Mutating a helical minibinder against an Alistipes helicase domain

The target, a helicase ATP-binding domain-containing protein from Alistipes (possibly a single domain of it), has this sequence: MTEIPVNCLFNKKKTGCGATELAIRNSIPTLIAMPYVALVKNKTVCRTDDIEVLGVYEDITEGDITQFARTHSPLKIATTYDSLPRVVSALQSIGIDPYKELFLLVDEWHVLFNSYSFRHNAIKNLLAEAAKFDKATYMTATPIEREYMLEELRHLPTCEID

The starting design is a 92-residue minibinder: SELARLFLEFIRLFEEYNRKKKEGAEDKEIVRVGIQLYRTHNRIEKVAAELGLNDAYRRFNRLQDESAKKPSDDLEAIEEFVARVRRLAAEV

Computed backbone of the complex, before any changes:
Amino acid sequence: MTEIPVNCLFNKKKTGCGATELAIRNSIPTLIAMPYVALVKNKTVCRTDDIEVLGVYEDITEGDITQFARTHSPLKIATTYDSLPRVVSALQSIGIDPYKELFLLVDEWHVLFNSYSFRHNAIKNLLAEAAKFDKATYMTATPIEREYMLEELRHLPTCEID
Amino acid sequence: SELARLFLEFIRLFEEYNRKKKEGAEDKEIVRVGIQLYRTHNRIEKVAAELGLNDAYRRFNRLQDESAKKPSDDLEAIEEFVARVRRLAAEV
Repeated sequence: MTEIPVNCLFNKKKTGCGATELAIRNSIPTLIAMPYVALVKNKTVCRTDDIEVLGVYEDITEGDITQFARTHSPLKIATTYDSLPRVVSALQSIGIDPYKELFLLVDEWHVLFNSYSFRHNAIKNLLAEAAKFDKATYMTATPIEREYMLEELRHLPTCEID
Repeated sequence: SELARLFLEFIRLFEEYNRKKKEGAEDKEIVRVGIQLYRTHNRIEKVAAELGLNDAYRRFNRLQDESAKKPSDDLEAIEEFVARVRRLAAEV
């Protein structure tokens, strides 16, 4: 696999198949939405190579985001689910339309439904935000049968990796 | 009413969700119940609107938001949420 399929439910056969790294390493401007700060840091602050990915969570300001966006290309940002709207707003403030210009990868989307507590409005808000992107892919290692699939995602084709 | 039935279904699913998490059930099993909770919540909103009972939905949604701020192992908070939603179900 050389590119992440766009606009699909991307089912990983196992965690660590390298799909998230492919999205980071390719030349496509990319936002990666993730469930945990620790995962964001693992993909950004903890990198051992020269690839620069901004990690966005509660402490990261719009100014930090805009400064990164002005000085890096292709733009690679990993953000917590809850911080995704702030990333979008920051990029818009400097004339970037992320809905049209960036590929969104919603990583580990099953975690929306298996978090510490059931957070209905957080789930609904993330899915509504993600739906605004021209190109968004929803990735998980825990695929769910289509008959149980939520309405926001049922229209997307399923893709699997081997 | 249908809205009352949906509130009671949400309670059943909410208790099942928290029980499965406490028991350490497999992620897939928990995710299925979580998706059912999400879909039932959306159905509650839609049915409440159809029946002209948007105030009941707003009260339910506020209770759910408050519940979301509590740890899933806070049994007292779970019981309080269930009791309040059961009371809403009786009103509609």

The site takes in the target's stretch from W109 to L127, including the loop from N114 to R119, and a second stretch from T142 to R154. Binder helix 2 runs across both, while helices 1 and 3 meet the first. Every residue numbered above 100 belongs to the target, and all lower numbers belong to the binder. The structures and the effects on binding are all computed, with nothing measured. Each variant is built on and compared with the parent, the best design up to that point.

D27F+L37A underperforms the starting design in silico. On helix 2, D27 hydrogen-bonds to the target's N114, whereas phenylalanine can only rest against that amide. Alanine at 37 still reaches F118, but offers the ring less surface than leucine does, and Y38 loses touch with F118. New contacts with T142, E147 and Y148 do not compensate. Either mutation could be responsible, and neither is kept.

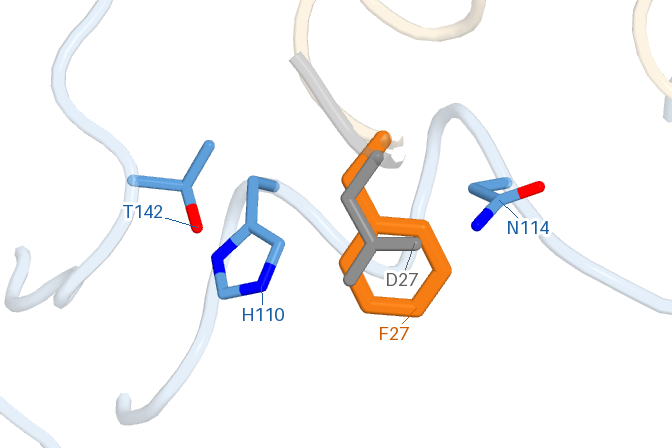
D27F near the target's H110, N114 and T142, with the old side chain in gray, the new one in orange and target residues in blue. In every panel, a dashed line is a polar contact in that particular model; the text goes by what most predictions agree on, which may be fewer bonds.

L37Q+D73E is predicted to be tolerated, with no gain. Glutamine lies against F118 as leucine did, presumably through its methylenes, although F10 and Y17 lose their contacts with the ring. In the loop after helix 3, D73 has no stable partner and glutamate only grazes Y116. The parent stays.

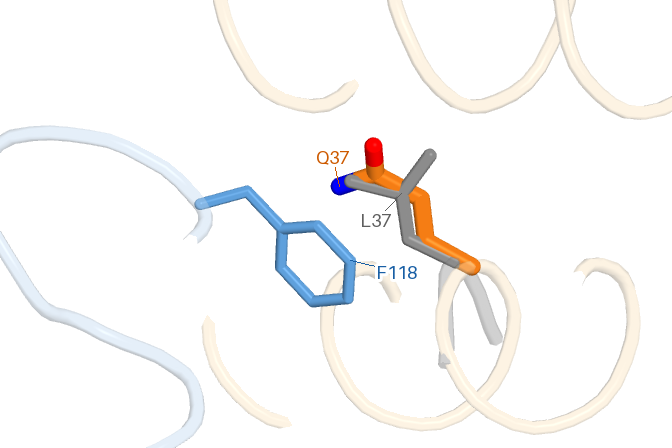
L37Q beside the target's F118.

E45Y is less likely to bind, by the model. E45, on helix 2, forms a salt bridge with the target's K124. Tyrosine gives up the charge and finds no lasting contact, and Y38 also slips off L150. Losing the ion pair is the simplest explanation, and the glutamate is retained.

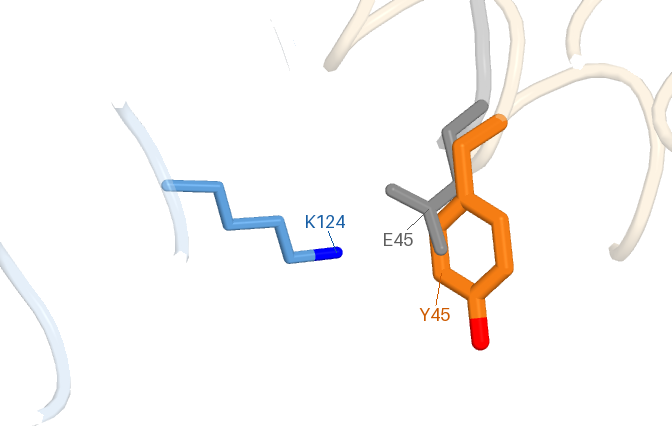
E45Y and the target's K124.

Y38L+N61H underperforms by a wide margin in silico and is discarded. Y38 sits in the middle of helix 2, where its ring lies among F113, F118, H120, I123, K124, L127, L150 and E152, and it hydrogen-bonds to E152. Leucine, shorter and without a hydroxyl, reaches only F113, K124 and L150. F10 and Y17 also come away from F118. On helix 3, histidine preserves the hydrogen bond from N61 to N121 and adds one to H120. The underfilled tyrosine pocket is the likelier cause, though the two mutations are not tested separately.

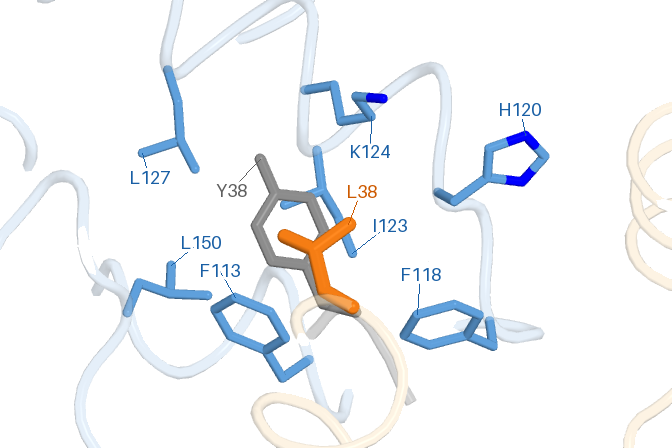
Y38L among the target's F113, F118, H120, I123, K124, L127 and L150.

D73N makes no appreciable difference to the prediction. Neither the acid nor the amide engages the target steadily, so the charge at this loop position seems to matter little. The parent is unchanged.

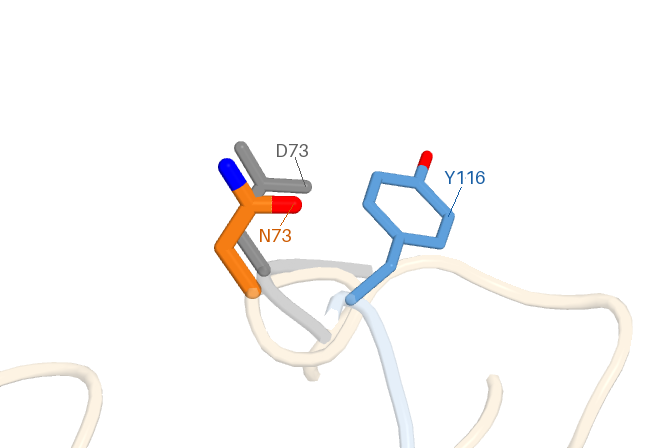
D73N with the target's Y116.

R39Y+K70R is predicted to be damaging. R39, on helix 2, lies close to the target's R154, and one might expect removing a like charge to help. Tyrosine settles against E151 instead, while its neighbor Y38 loses its packing with E152. In the loop, K70 skims S117, and arginine skims Y116 as well. A disturbance of Y38 could explain the result, but this pair alone cannot assign the cause. It is dropped.

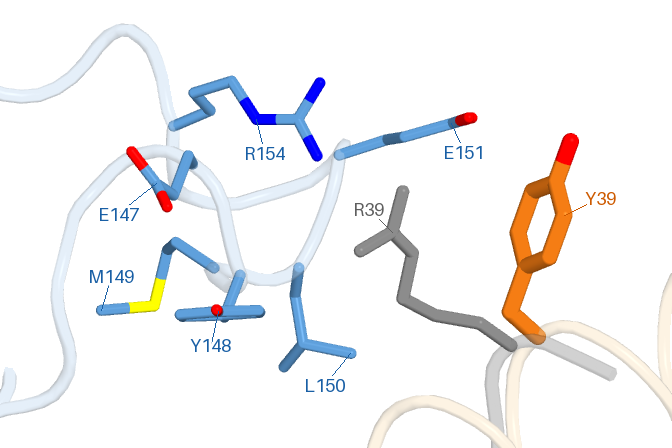
R39Y near the target's E147, Y148, M149, L150, E151 and R154.

With P71R+S72T, predicted binding stays about level. P71 only brushes Y116, whereas arginine lies against it and forms a hydrogen bond. Threonine at 72, meanwhile, exchanges the serine's hydrogen bond to the Y116 backbone for contact with S117, and K21 loses its packing on Y116. Gains and losses along this loop may simply cancel, and the pair is not adopted.

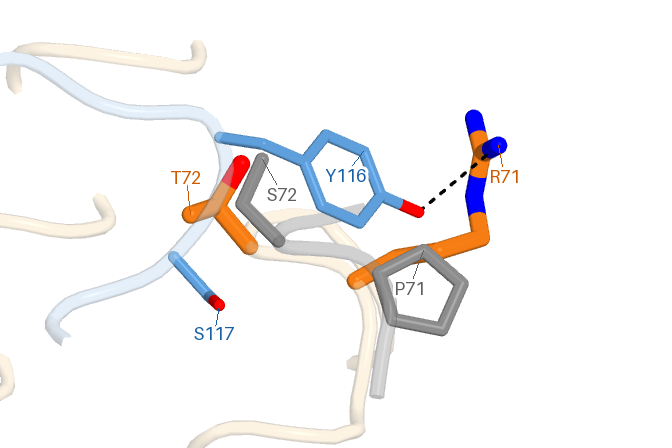
P71R and S72T facing the target's Y116 and S117.

K28T is neutral in silico and is not carried forward. Lysine and threonine alike make only glancing contact with T142, P143 and I144, which suggests that this spot early in helix 2 asks little of its side chain.

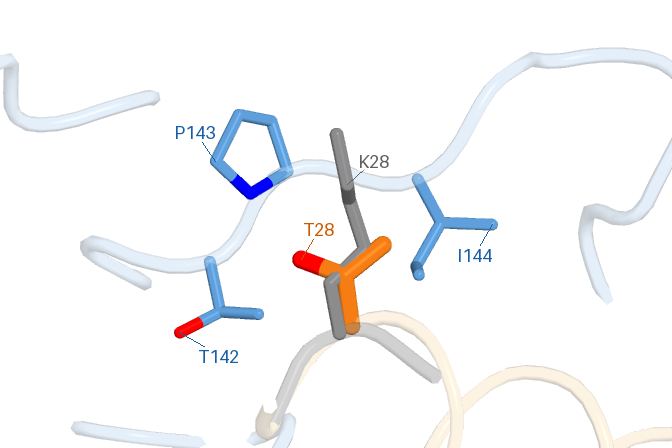
K28T beside the target's T142, P143 and I144.

D65S is predicted to be tolerated, without displacing the parent. On helix 3, serine hydrogen-bonds to N121 just as aspartate does, while K21 loses contact with Y116. The target's amide is uncharged, so a neutral hydroxyl can apparently serve in place of a carboxylate.

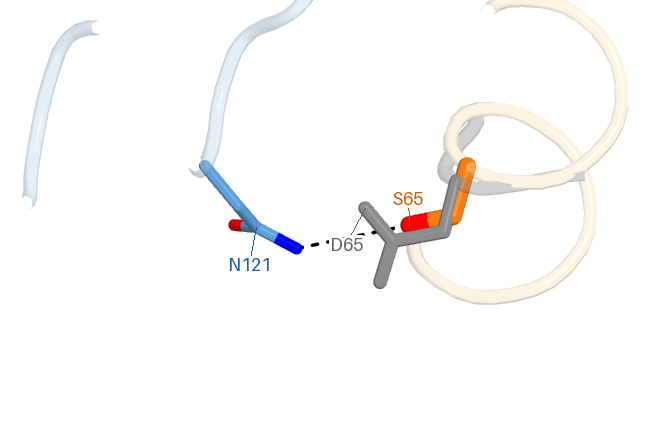
D65S and the target's N121.

R32M+I35L is about as likely to bind as the parent, by the model. Methionine gives up the salt bridge from R32 to E145 and leans on Y148, while leucine covers the same hydrophobic patch as I35, made of F113, I144 and L150. R39 also ends up clear of R154. This salt bridge appears dispensable, at least when nonpolar contact replaces it. Both original helix 2 residues stay.

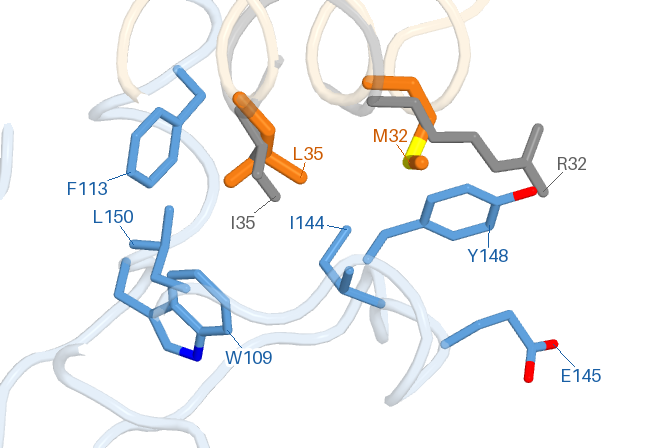
R32M and I35L with the target's W109, F113, I144, E145, Y148 and L150.

K70R on its own leaves the prediction essentially unchanged and is not kept. Arginine preserves the charge and only grazes Y116 and S117. This points to R39Y as the source of the loss in the earlier pair, despite its removal of a like charge.

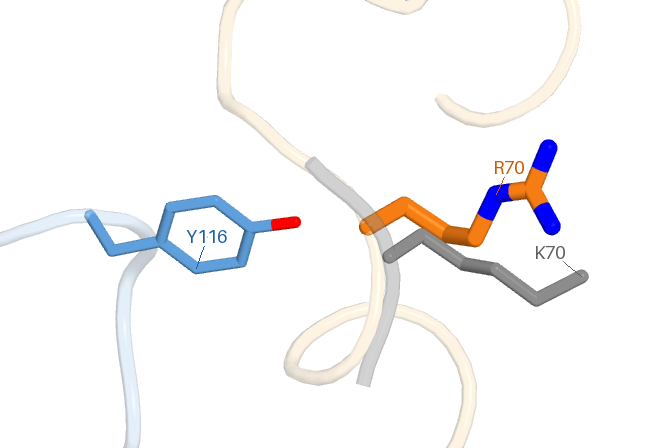
K70R near the target's Y116.

D65E+R84L outperforms the parent in silico. Glutamate keeps the hydrogen bond to N121 and, with its extra methylene, also packs against that residue. Position 84, on helix 4, has no steady target contact as either arginine or leucine, so any effect there is presumably on the binder's own structure. K21 loses its packing on Y116, as it does in several neutral variants. A closer fit to N121 is a plausible reason for the gain, but neither mutation is isolated. Both are carried forward in the new parent.

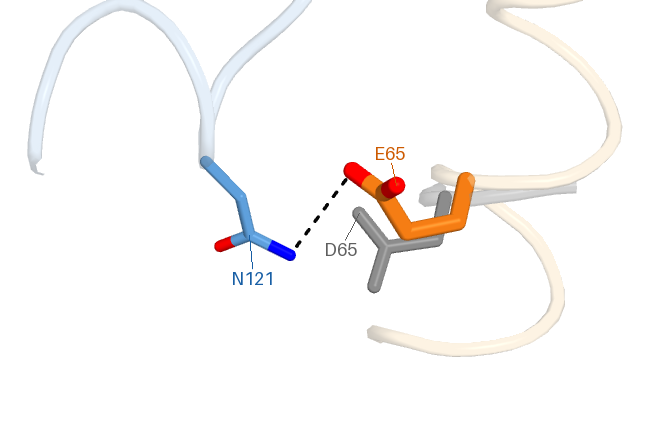
D65E against the target's N121.

E9K is predicted to be neutral. This helix 1 position makes no stable contact with the target in either form, which probably explains why even a charge reversal goes unnoticed. E9 stays.

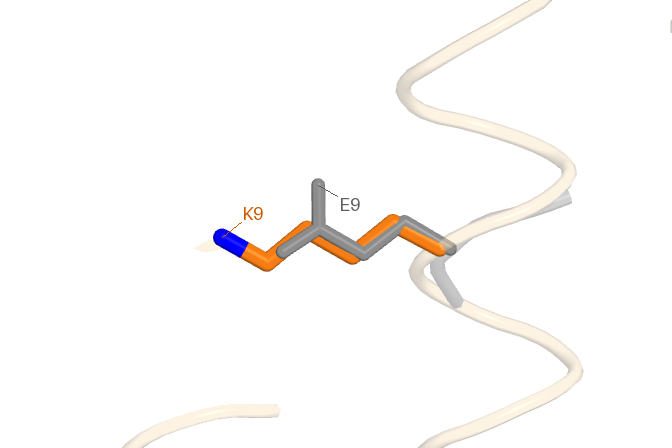
E9K, with no target residue close enough to be drawn.

E45Y, now on the D65E+R84L parent, again underperforms in silico and is dropped. The salt bridge to K124 disappears, and tyrosine once more has no steady partner. The side effects differ this time: Y17 moves its hydrogen bond from the F113 backbone to that of S115, and R39 meets Y148. The lost ion pair is common to both backgrounds, strengthening the case that it matters.

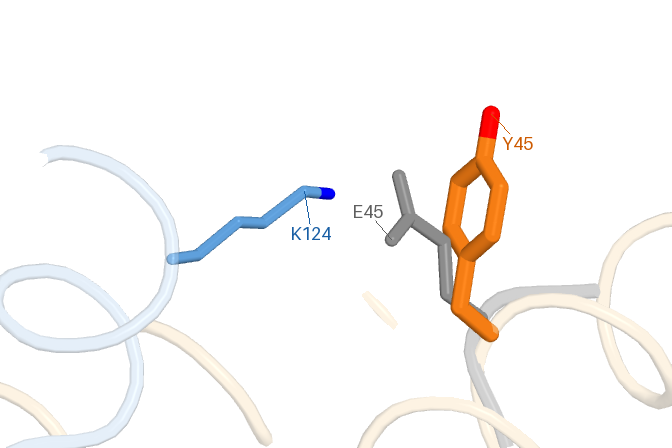
E45Y in the new parent, with the target's K124.

K21Y+N42S is tolerated by the model but brings no advantage. On helix 1, K21 hydrogen-bonds to N114 and the S115 backbone; tyrosine instead lies along N114, S115 and Y116. On helix 2, serine appears too short to keep the hydrogen bond from N42 to H120. D27 also lets go of N114, while Y17 shifts toward N114 and S115. Added packing may offset the missing polar contacts, and the parent stands.

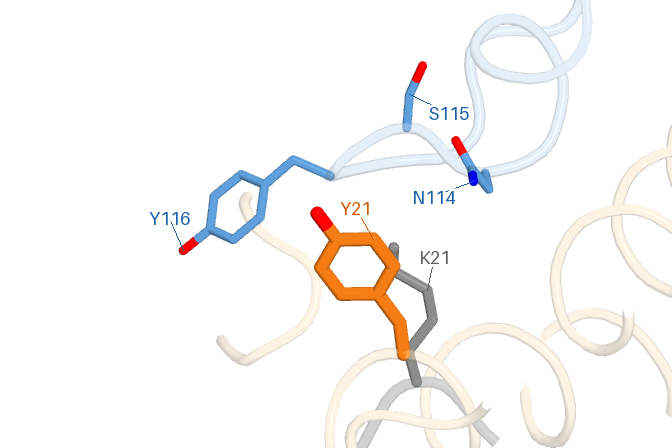
K21Y along the target's N114, S115 and Y116.

Y17W is predicted to be advantageous. Y17, on helix 1, hydrogen-bonds to the F113 backbone and sits against F118. Tryptophan does both, its indole NH being a suitable donor, and the larger ring also covers S117. Y38 loses its contact with F118 but remains in its pocket. As a lone mutation it earns the credit, probably by covering more of the target loop while preserving the backbone bond. This variant becomes the parent.

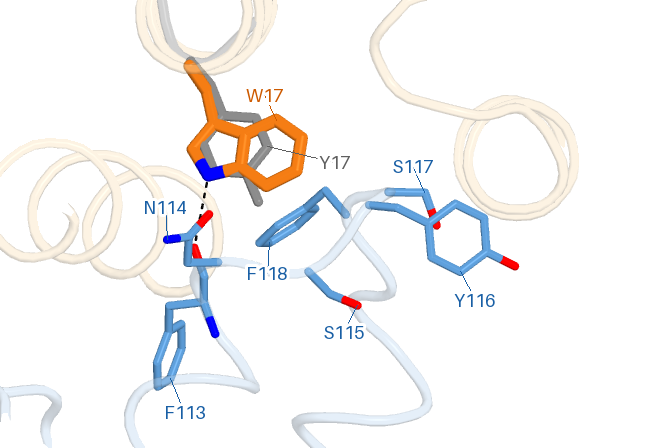
Y17W against the target segment from F113 to F118.

W17L+K70E is far less likely to bind, by the model. Leucine cannot hydrogen-bond to the F113 backbone, and it leaves S117 and F118 to touch only Y116. The hydrogen bonds from K21 and D27 to N114 and S115 go too, while I35 picks up W109. Glutamate at 70 loses the lysine's faint contact with Y116 and S117. Removing the indole probably loosens the hold on the whole target loop, although the charge reversal may contribute. Both mutations are rejected.

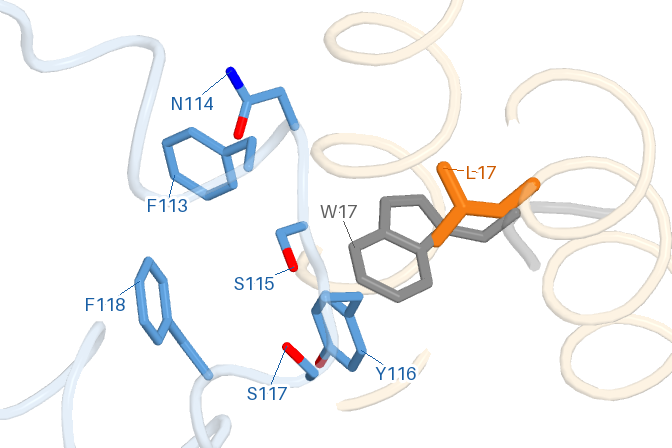
W17L beside the target segment from F113 to F118.

The best design overall is therefore Y17W+D65E+R84L. It outperforms the start by a large margin in silico, and its interface is predicted with confidence: SELARLFLEFIRLFEEWNRKKKEGAEDKEIVRVGIQLYRTHNRIEKVAAELGLNDAYRRFNRLQEESAKKPSDDLEAIEEFVALVRRLAAEV

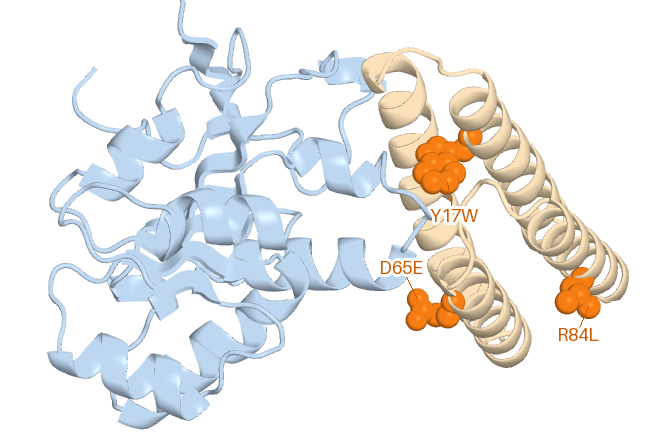
The whole final complex, with the target in pale blue, the binder in pale orange and the side chains that differ from the start as orange spheres.

For this target, the predictions favor two large aromatic side chains that also hydrogen-bond: tryptophan at 17, against the F113 backbone, S117 and F118, and tyrosine at 38, reaching E152 through the pocket lined by F113, I123, L127 and L150. They also favor an acid at 45 opposite K124. Position 35 suits an aliphatic residue on the F113, I144 and L150 patch, and position 37 seems to want enough length to cover F118. Position 65 suits a hydrogen-bonding partner for N121, with glutamate, accompanied by L84, faring best.

The substitutions to avoid, by the model, are tyrosine at 45, probably tyrosine at 39, and D27F together with L37A. Leucine at 17 or 38 is also suspect, since each appears in a pair with a large predicted loss. Peripheral positions 9, 28, 70 and 73 accept the single mutations tried there, but show no predicted gain from them.